# A nanobody against the strands and loop of lymphotoxin-alpha

The surface this nanobody covers on bovine lymphotoxin-alpha is a stretch of beta strands with an adjoining loop. The loop presents aromatic rings, while the strands offer both hydrophobic and polar side chains. All structures and binding outcomes here come from computation rather than measurement.

The target: LRGIGLTPSAAQPAHQQLPTPFTRGTLKPAAHLVGDPSTQDSLRWRANTDRAFLRHGFSLSNNSLLVPTSGLYFVYSQVVFSGRGCFPRATPTPLYLAHEVQLFSPQYPFHVPLLSAQKSVCPGPQGPWVRSVYQGAVFLLTRGDQLSTHTDGISHLLLSPSSVFFGAFAL

The starting binder: QLQLVESGGGLVQAGGSLRLSCTASGSSSFMGWFRQGPGKEREFVAVILSSNGRTYYVDSVKGRFTISRDNAKNTLYLQMNSLKSEDTAVYYCAAIVINSRGITEYWGKGTRVTVSS

Predicted complex (target, then binder):
């Protein structure tokens, strides 16, 4: 596409010529989101920090990644849960922690799980604890699909960019 | 190929109850019920997820229909109570597999439910 242009041409150094992008493997969509530490009762994803990005067509809307082109994607997420201990004395019940990556496709009026993991802690006495959940796999996605997450145990999240993240990239 | 066989359809009076069953020949990511009323497009009714047992319902059936699954029998159920004439449809069992090949849908042949006033 010719520039409309307001640009005078600038000479480039003689050894610098970028090819026109039309080769396989160039400019593939990619996204990496981190958790927002300022929200305590929900897990909000952010792209506007040093540790996060949206590239080559991915967008973030309604806490979901919008898939820009059909193809194979590696989809991944990690959360880390922590707590100070387990000391309720009545009939103890386990604390169930869960993290799930979900797909919302226009074909279905509900979110469907792509990746799902659970951890349990307590019922017995226990000091400070940490549980990490990392999941990733390859899926064939369609343009317009939305990727999101669901988490049980929000109050236990250890929100740091290196611990809580969610992303996908085209293969 | 995964096969699905529905049963339990029939004629029932408004306000009545009916239980649909669907037996599957194999496993899937989730199973659910869809229906197609006269002159209408097929619509979602209810789903149960294999991984955690979570259920979802279309608003028009919430509180009246209950989806459940017996994993030992690989059988999906839909308990339909307080039936209305608007529930008249062919009900289809579906099983969905999601993986690196995308979304694959398996459908039964359907079982007819007719609600008379």
């Amino acid at each position: 596409l010719r520039g409309i242009g307001l640009t005078p041409s600038a000479a480039q150094p003689a050894h610098q010529q970028l090819p026109t992008p039309f080769t396989r493997g160039t400019l593939k969509p990619a996204a990496h989101l981190v958790g927002d530490p300022s929200t305590q009762d929900s897990l909000r994803w952010r792209a506007n920090t040093d540790r996060a990005f949206l590239r080559h067509g991915f967008s973030l809307s309604n806490n979901s990644l919008l898939v820009p082109t059909s193809g194979l994607y590696f989809v991944y997420s990690q959360v880390v849960f922590s707590g100070r201990g387990c000391f309720p004395r009545a009939t103890p019940t386990p604390l169930y922690l869960a993290h799930e990556v979900q797909l919302f496709s226009p074909q279905y009026p509900f979110h469907v799980p792509l990746l799902s993991a659970q951890k349990s802690v307590c019922p017995g006495p226990q000091g400070p604890w940490v549980r990490s959940v990392y999941q990733g796999a390859v899926f064939l996605l369609t343009r317009g699909d939305q990727l999101s997450t669901h988490t049980d145990g929000i109050s236990h999240l250890l929100l740091s960019p290196s611990s809580v993240f969610f992303g996908a990239f085209a293969l | 190929q995964l096969q699905l066989v529905e049963s339990g359809g029939g004629l029932v009076q408004a306000g009545g109850s009916l239980r649909l069953s669907c037996t599957a020949s194999g496993s899937s990511s989730f199973m659910g019920w869809f229906r197609q009323g006269p002159g209408k497009e097929r619509e979602f009714v209810a789903v149960i997820l294999s991984s955690n047992g979570r259920t979802y319902y279309v608003d028009s059936v919430k509180g009246r229909f209950t989806i459940s699954r017996d994993n030992a029998k690989n059988t999906l159920y839909l308990q339909m109570n307080s039936l209305k004439s608007e529930d008249t449809a062919v009900y289809y069992c579906a099983a969905i597999v999601i993986n690196s090949r995308g979304i694959t849908e398996y459908w039964g042949k359907g079982t007819r439910v007719t609600v008379s006033s």

Numbering runs sequentially along each chain, not by an antibody scheme. In the starting model, binder Phe30, Phe44, Val47 and Tyr56 gather around target Phe110, while binder Phe34, Ile96, Ile103 and Glu105 meet target Tyr108. The binder's CDR2 loop faces target Glu100, and its CDR3 reaches target Val112 and Val138. Each variant is made from the best design so far, called the parent, and replaces it only if predicted to bind better.

## CDR3 beside the target's Val138 to Leu140 strand

The first substitution is N99Y. Of the two, parent and variant, the better predicted binder is the parent. Binder Asn99 grazes target Val138, Phe139 and Leu140, whereas tyrosine brushes only Phe139. Neighboring Ser100 gains hydrogen bonds to the target backbone, but it stops packing against Val138, and binder Ile103 leaves target Tyr108. The ring seems to rearrange the loop without finding a seat of its own.

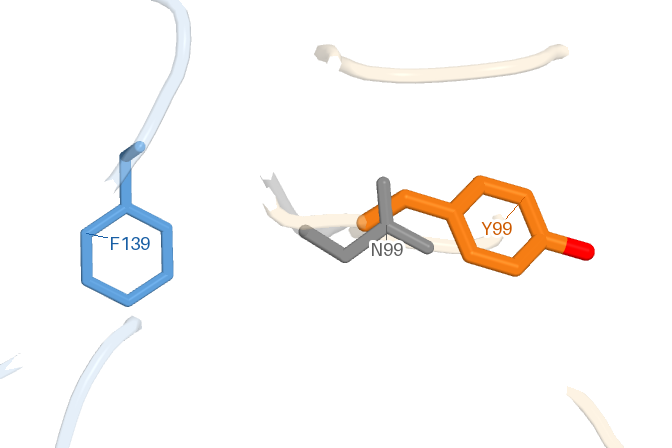
N99Y beside target Phe139, with the old side chain in gray, the new one in orange and target residues in blue. Throughout, dashed lines are the polar contacts of just the one model drawn; the text counts only contacts that most of the models share.

In silico, G102I should sharply lower affinity for the target. Binder Gly102 lies lightly against target Leu140, and with isoleucine there the complex cannot be modelled reliably. The loop may need glycine's small size or its unusual backbone freedom.

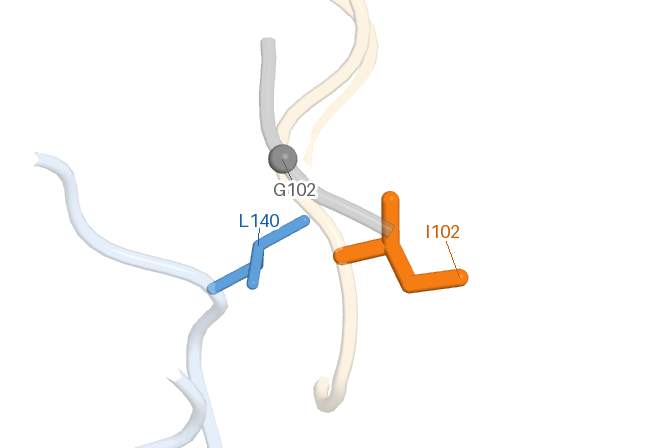
G102I next to target Leu140.

Introduced together into the parent, S100R and R101E produce a predicted loss in binding. Binder Ser100 rests against target Val138, but arginine only skims that residue and nearby Leu72, Phe139 and Leu140. Position 101 hardly reaches Leu140 with either charge. Arginine may suit this hydrophobic patch poorly, though the two effects cannot be separated.

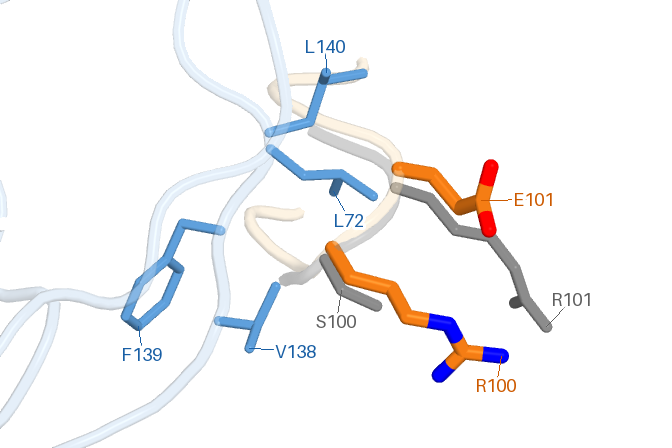
S100R and R101E with target Leu72, Val138, Phe139 and Leu140.

## Polar contacts with target Tyr108 and Glu100

If the binder takes on E105N, its engagement with the target will likely be impaired. Glu105, late in CDR3, hydrogen-bonds to target Tyr108. Asparagine is shorter and uncharged, so it may fail to hold that bond, but the variant's placement is too uncertain to tell.

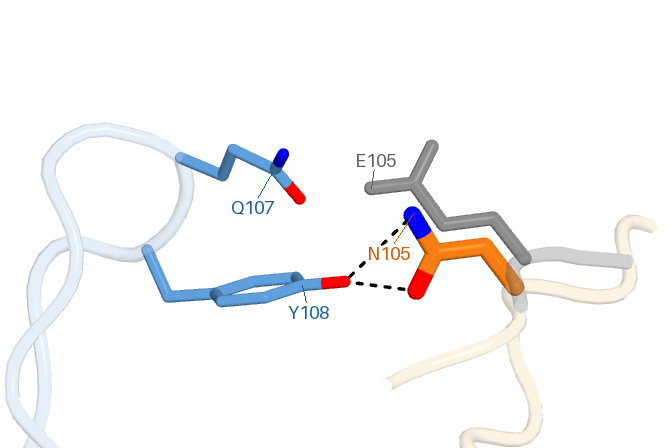
E105N near target Gln107 and Tyr108.

With R54A in CDR2, what follows for predicted binding is impairment. Binder Arg54 forms a salt bridge with target Glu100, while alanine keeps no stable contact. Losing the charge pair is a possible cost in this parent, although the worth of a salt bridge depends heavily on its surroundings.

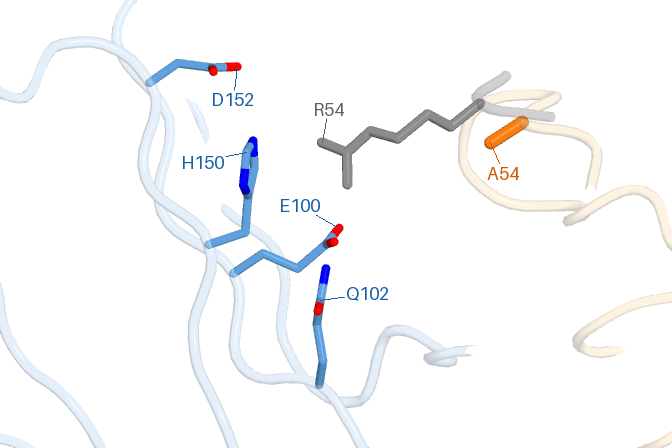
R54A opposite target Glu100, Gln102, His150 and Asp152.

## The middle of CDR3

Between the parent and the S100W variant, the better predicted binder is the variant, which becomes the new parent. Serine and tryptophan both pack against target Val138, so the partner is unchanged. The broad indole ring probably covers more of this hydrophobic surface than serine can, and without the charge that arginine brings.

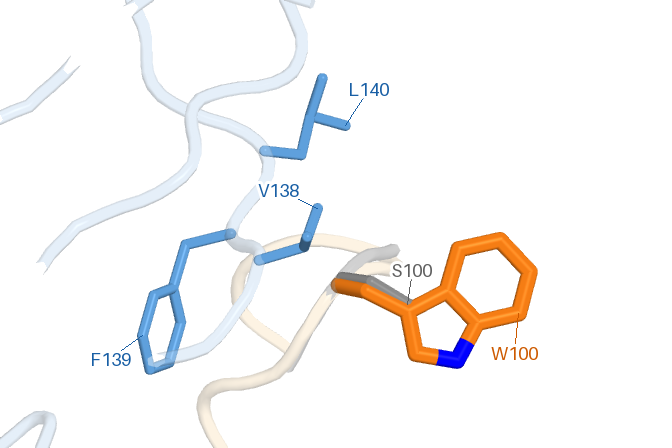
S100W with target Val138, Phe139 and Leu140.

G102I, now made alongside Trp100, should lower computed affinity by a wide margin. The parent's glycine still grazes target Leu140, and the variant again has no dependable binding pose. Tryptophan evidently does not relax the constraint here.

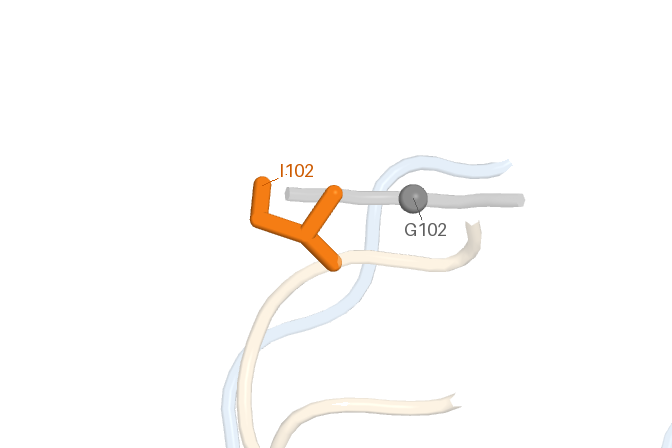
G102I with the old binder laid onto the new pose and no target residue close enough to draw.

Placed in the same parent, G102L produces a large predicted loss in binding. Glycine's light touch on target Leu140 once more gives way to an uncertain complex. Leucine branches farther from the backbone than isoleucine, so the likely trouble is bulk or lost flexibility, rather than one particular shape.

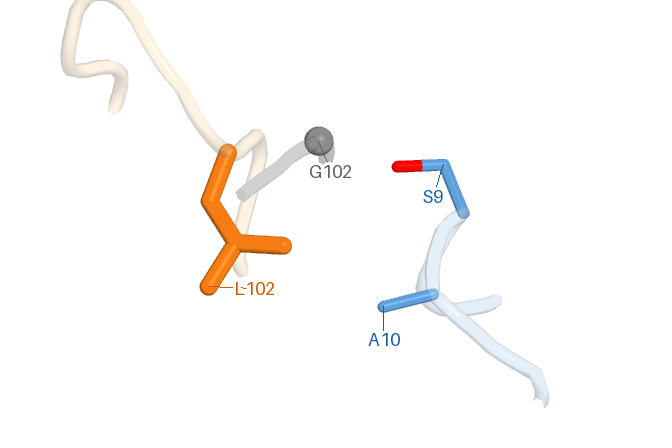
G102L with the old binder laid onto the new pose, near target Ser9 and Ala10.

## Around target Phe110 and the neighboring strands

If the binder takes on S29D in CDR1, its engagement will likely be preserved. Neither serine nor aspartate holds a contact with the target. Elsewhere, binder Glu105 gains a hydrogen bond to target Gln107 and some packing shifts, with no net benefit, so Ser29 stays.

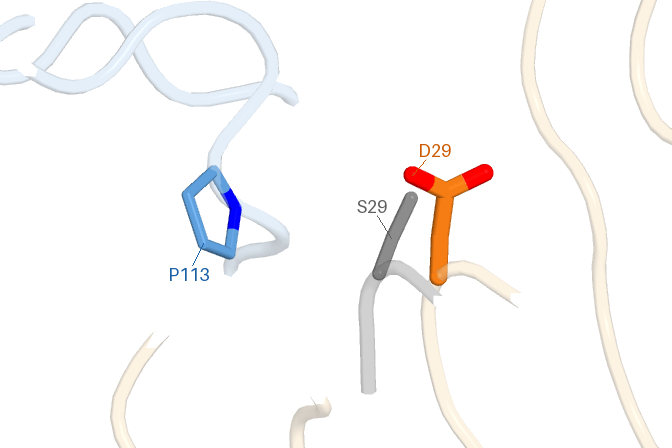
S29D with target Pro113.

The next variant combines N52A and I98M, with no net effect on predicted binding. Binder Asn52 hydrogen-bonds to target Glu100, whereas alanine merely brushes target Gln118. Methionine keeps binder Ile98's contacts with target Val112 and Leu114 and extends to Leu103. Extra packing might offset a lost bond, or neither change may matter much. The parent is kept.

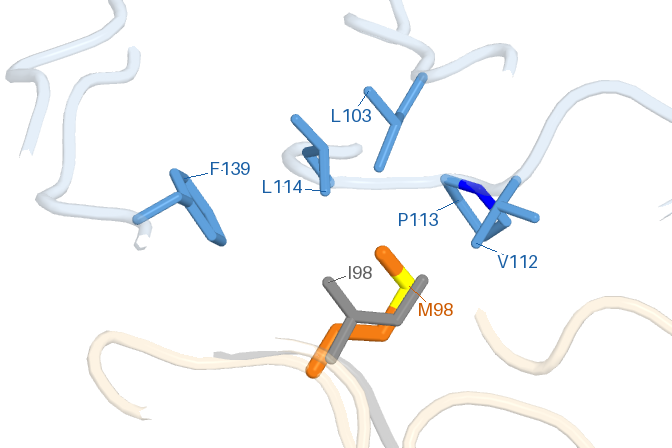
I98M among target Leu103, Val112, Pro113, Leu114 and Phe139.

Of the parent and the V47W variant, the parent is by far the better predicted binder. Val47, in the binder's framework just before CDR2, sits against target Phe110. Tryptophan probably overfills a space already lined with aromatic rings, though no trustworthy pose emerges to confirm this.

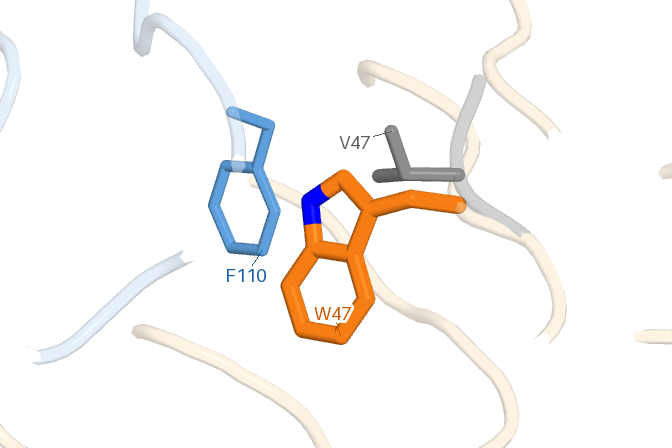
V47W beside target Phe110.

In silico, S51R together with W100I should greatly lower affinity. In the parent, binder Ser51 hydrogen-bonds to target Glu100 and binder Trp100 lies on target Val138. The variant cannot be placed with confidence. Crowding by arginine, loss of the broad ring, or both could be responsible.

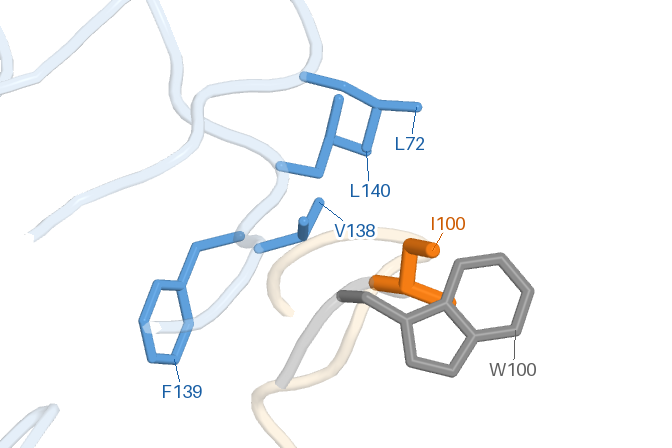
W100I with target Leu72, Val138, Phe139 and Leu140.

## The polar patch and the hydrophobic strand faces

Introduced into the parent, R54K produces no net change in predicted binding and is not kept. Lysine retains the positive charge, yet it loses the salt bridge to target Glu100 and finds no lasting partner. The bridge therefore looks dispensable in this parent.

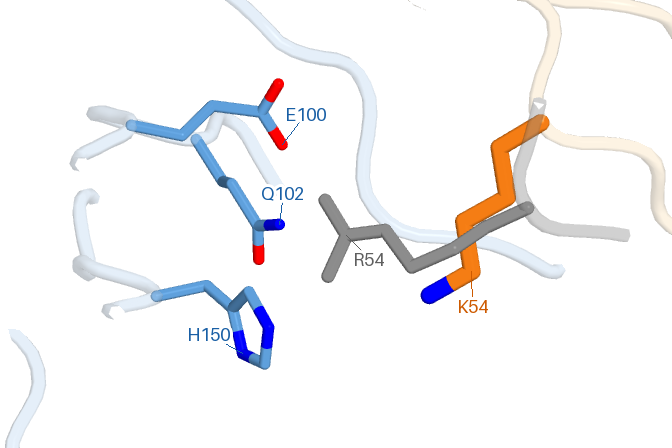
R54K opposite target Glu100, Gln102 and His150.

If the binder takes on I98P in CDR3, its engagement will likely be enhanced. Proline keeps isoleucine's packing against target Val112 and Leu114 and adds target Leu103 and Phe139. Contacts shift elsewhere too, with binder Phe34 moving from target Tyr108 to Phe110. Proline's compact ring may fit this hydrophobic surface while steadying the loop's backbone. This variant becomes the parent.

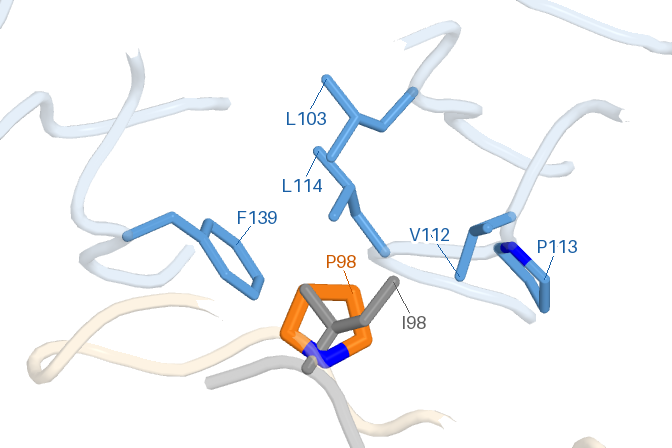
I98P among target Leu103, Val112, Pro113, Leu114 and Phe139.

The binder is next changed by R54S, and no net effect on binding is predicted. Here binder Arg54 pairs with target Glu100 and also packs against and hydrogen-bonds to target His150. Serine gives all of this up, while binder Tyr56 gains contact with target Phe110. Arg54 stays, but its contacts do not explain why alanine is costly when lysine and serine are tolerated. The different parents may matter.

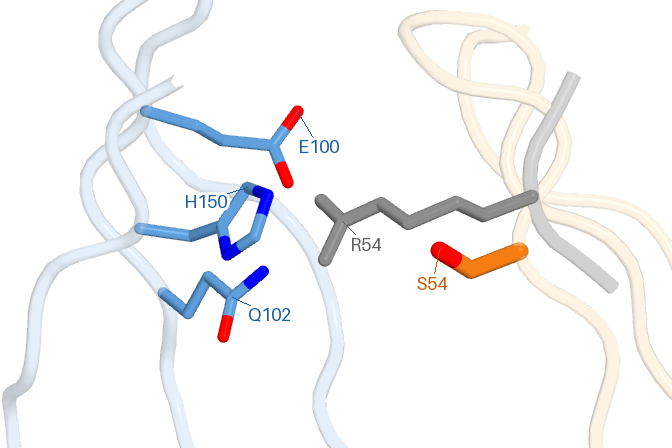
R54S opposite target Glu100, Gln102 and His150.

## Target Pro113 and the Leu140 backbone

Between the parent and a variant carrying L49I and N99D, the better predicted binder is the variant, and both substitutions carry forward. In CDR2, Ile49 meets target Pro113 just as leucine does. Binder Asp99 keeps asparagine's backbone-to-backbone hydrogen bond with target Leu140. Binder Trp100 gains packing against target Val138, while binder Ser51 loses its hydrogen bonds to target Glu100 and Gln118. This variant alone cannot show which substitution matters.

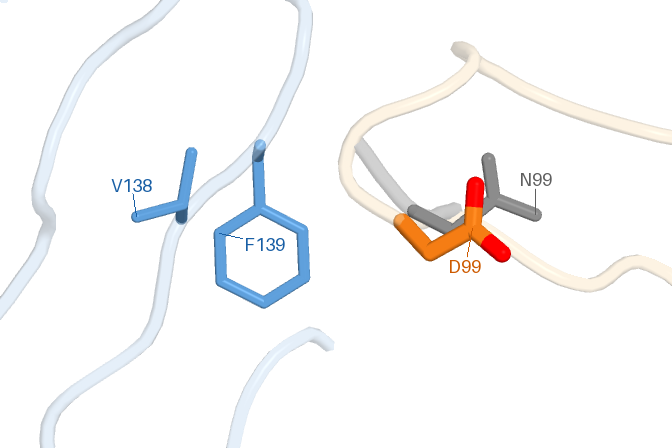
N99D beside target Val138 and Phe139.

In silico, the reversal D99N should not appreciably alter affinity. The bond to target Leu140 persists, as suits an interaction between backbones, and Asp99 stays in the parent. Because this variant retains Ile49, it points to L49I as the main source of the preceding gain. Isoleucine's branching may improve the local fit, but the contacts do not reveal why.

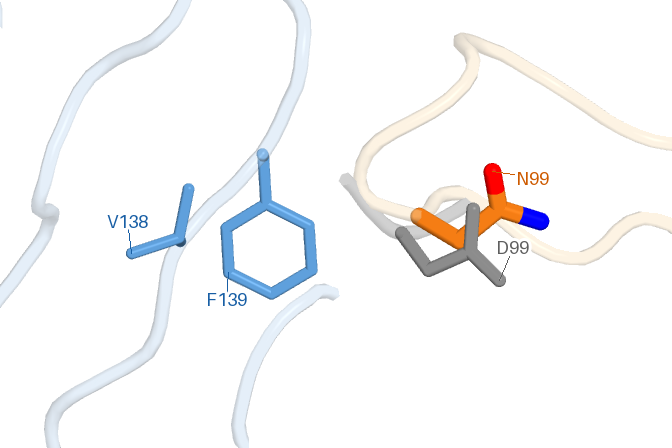
D99N beside target Val138 and Phe139.

## The interface as a whole

The best design carries L49I, I98P, N99D and S100W. It is predicted to bind far better than the starting nanobody, with moderate confidence in the modelled interface.

Its sequence: QLQLVESGGGLVQAGGSLRLSCTASGSSSFMGWFRQGPGKEREFVAVIISSNGRTYYVDSVKGRFTISRDNAKNTLYLQMNSLKSEDTAVYYCAAIVPDWRGITEYWGKGTRVTVSS

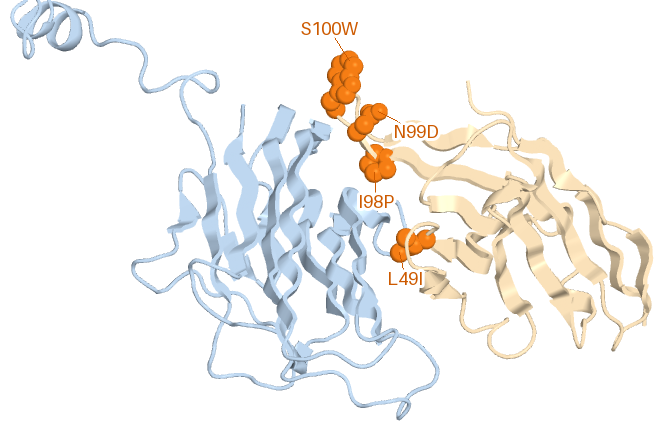
The final complex, with the target in pale blue, the binder in pale orange and side chains that differ from the start as orange spheres.

The predictions favor a largely hydrophobic grip on the target's loop. Binder Phe30, Phe34, Phe44, Val47 and Ile96 surround target Phe110, while binder Ile96, Ile103 and a hydrogen-bonding Glu105 hold target Tyr108. Along the strands, they favor isoleucine at binder position 49 against target Pro113, proline at 98 against target Val112 and Leu114, and a large aromatic at 100 over target Val138.

Binder position 99 bonds through its backbone and accepts asparagine or aspartate. Position 29 tolerates a negative charge, and Arg54 appears replaceable in the later parents. The changes to avoid, by these predictions, are tyrosine at 99, asparagine at 105 and, above all, tryptophan in place of Val47 or a bulky side chain in place of Gly102.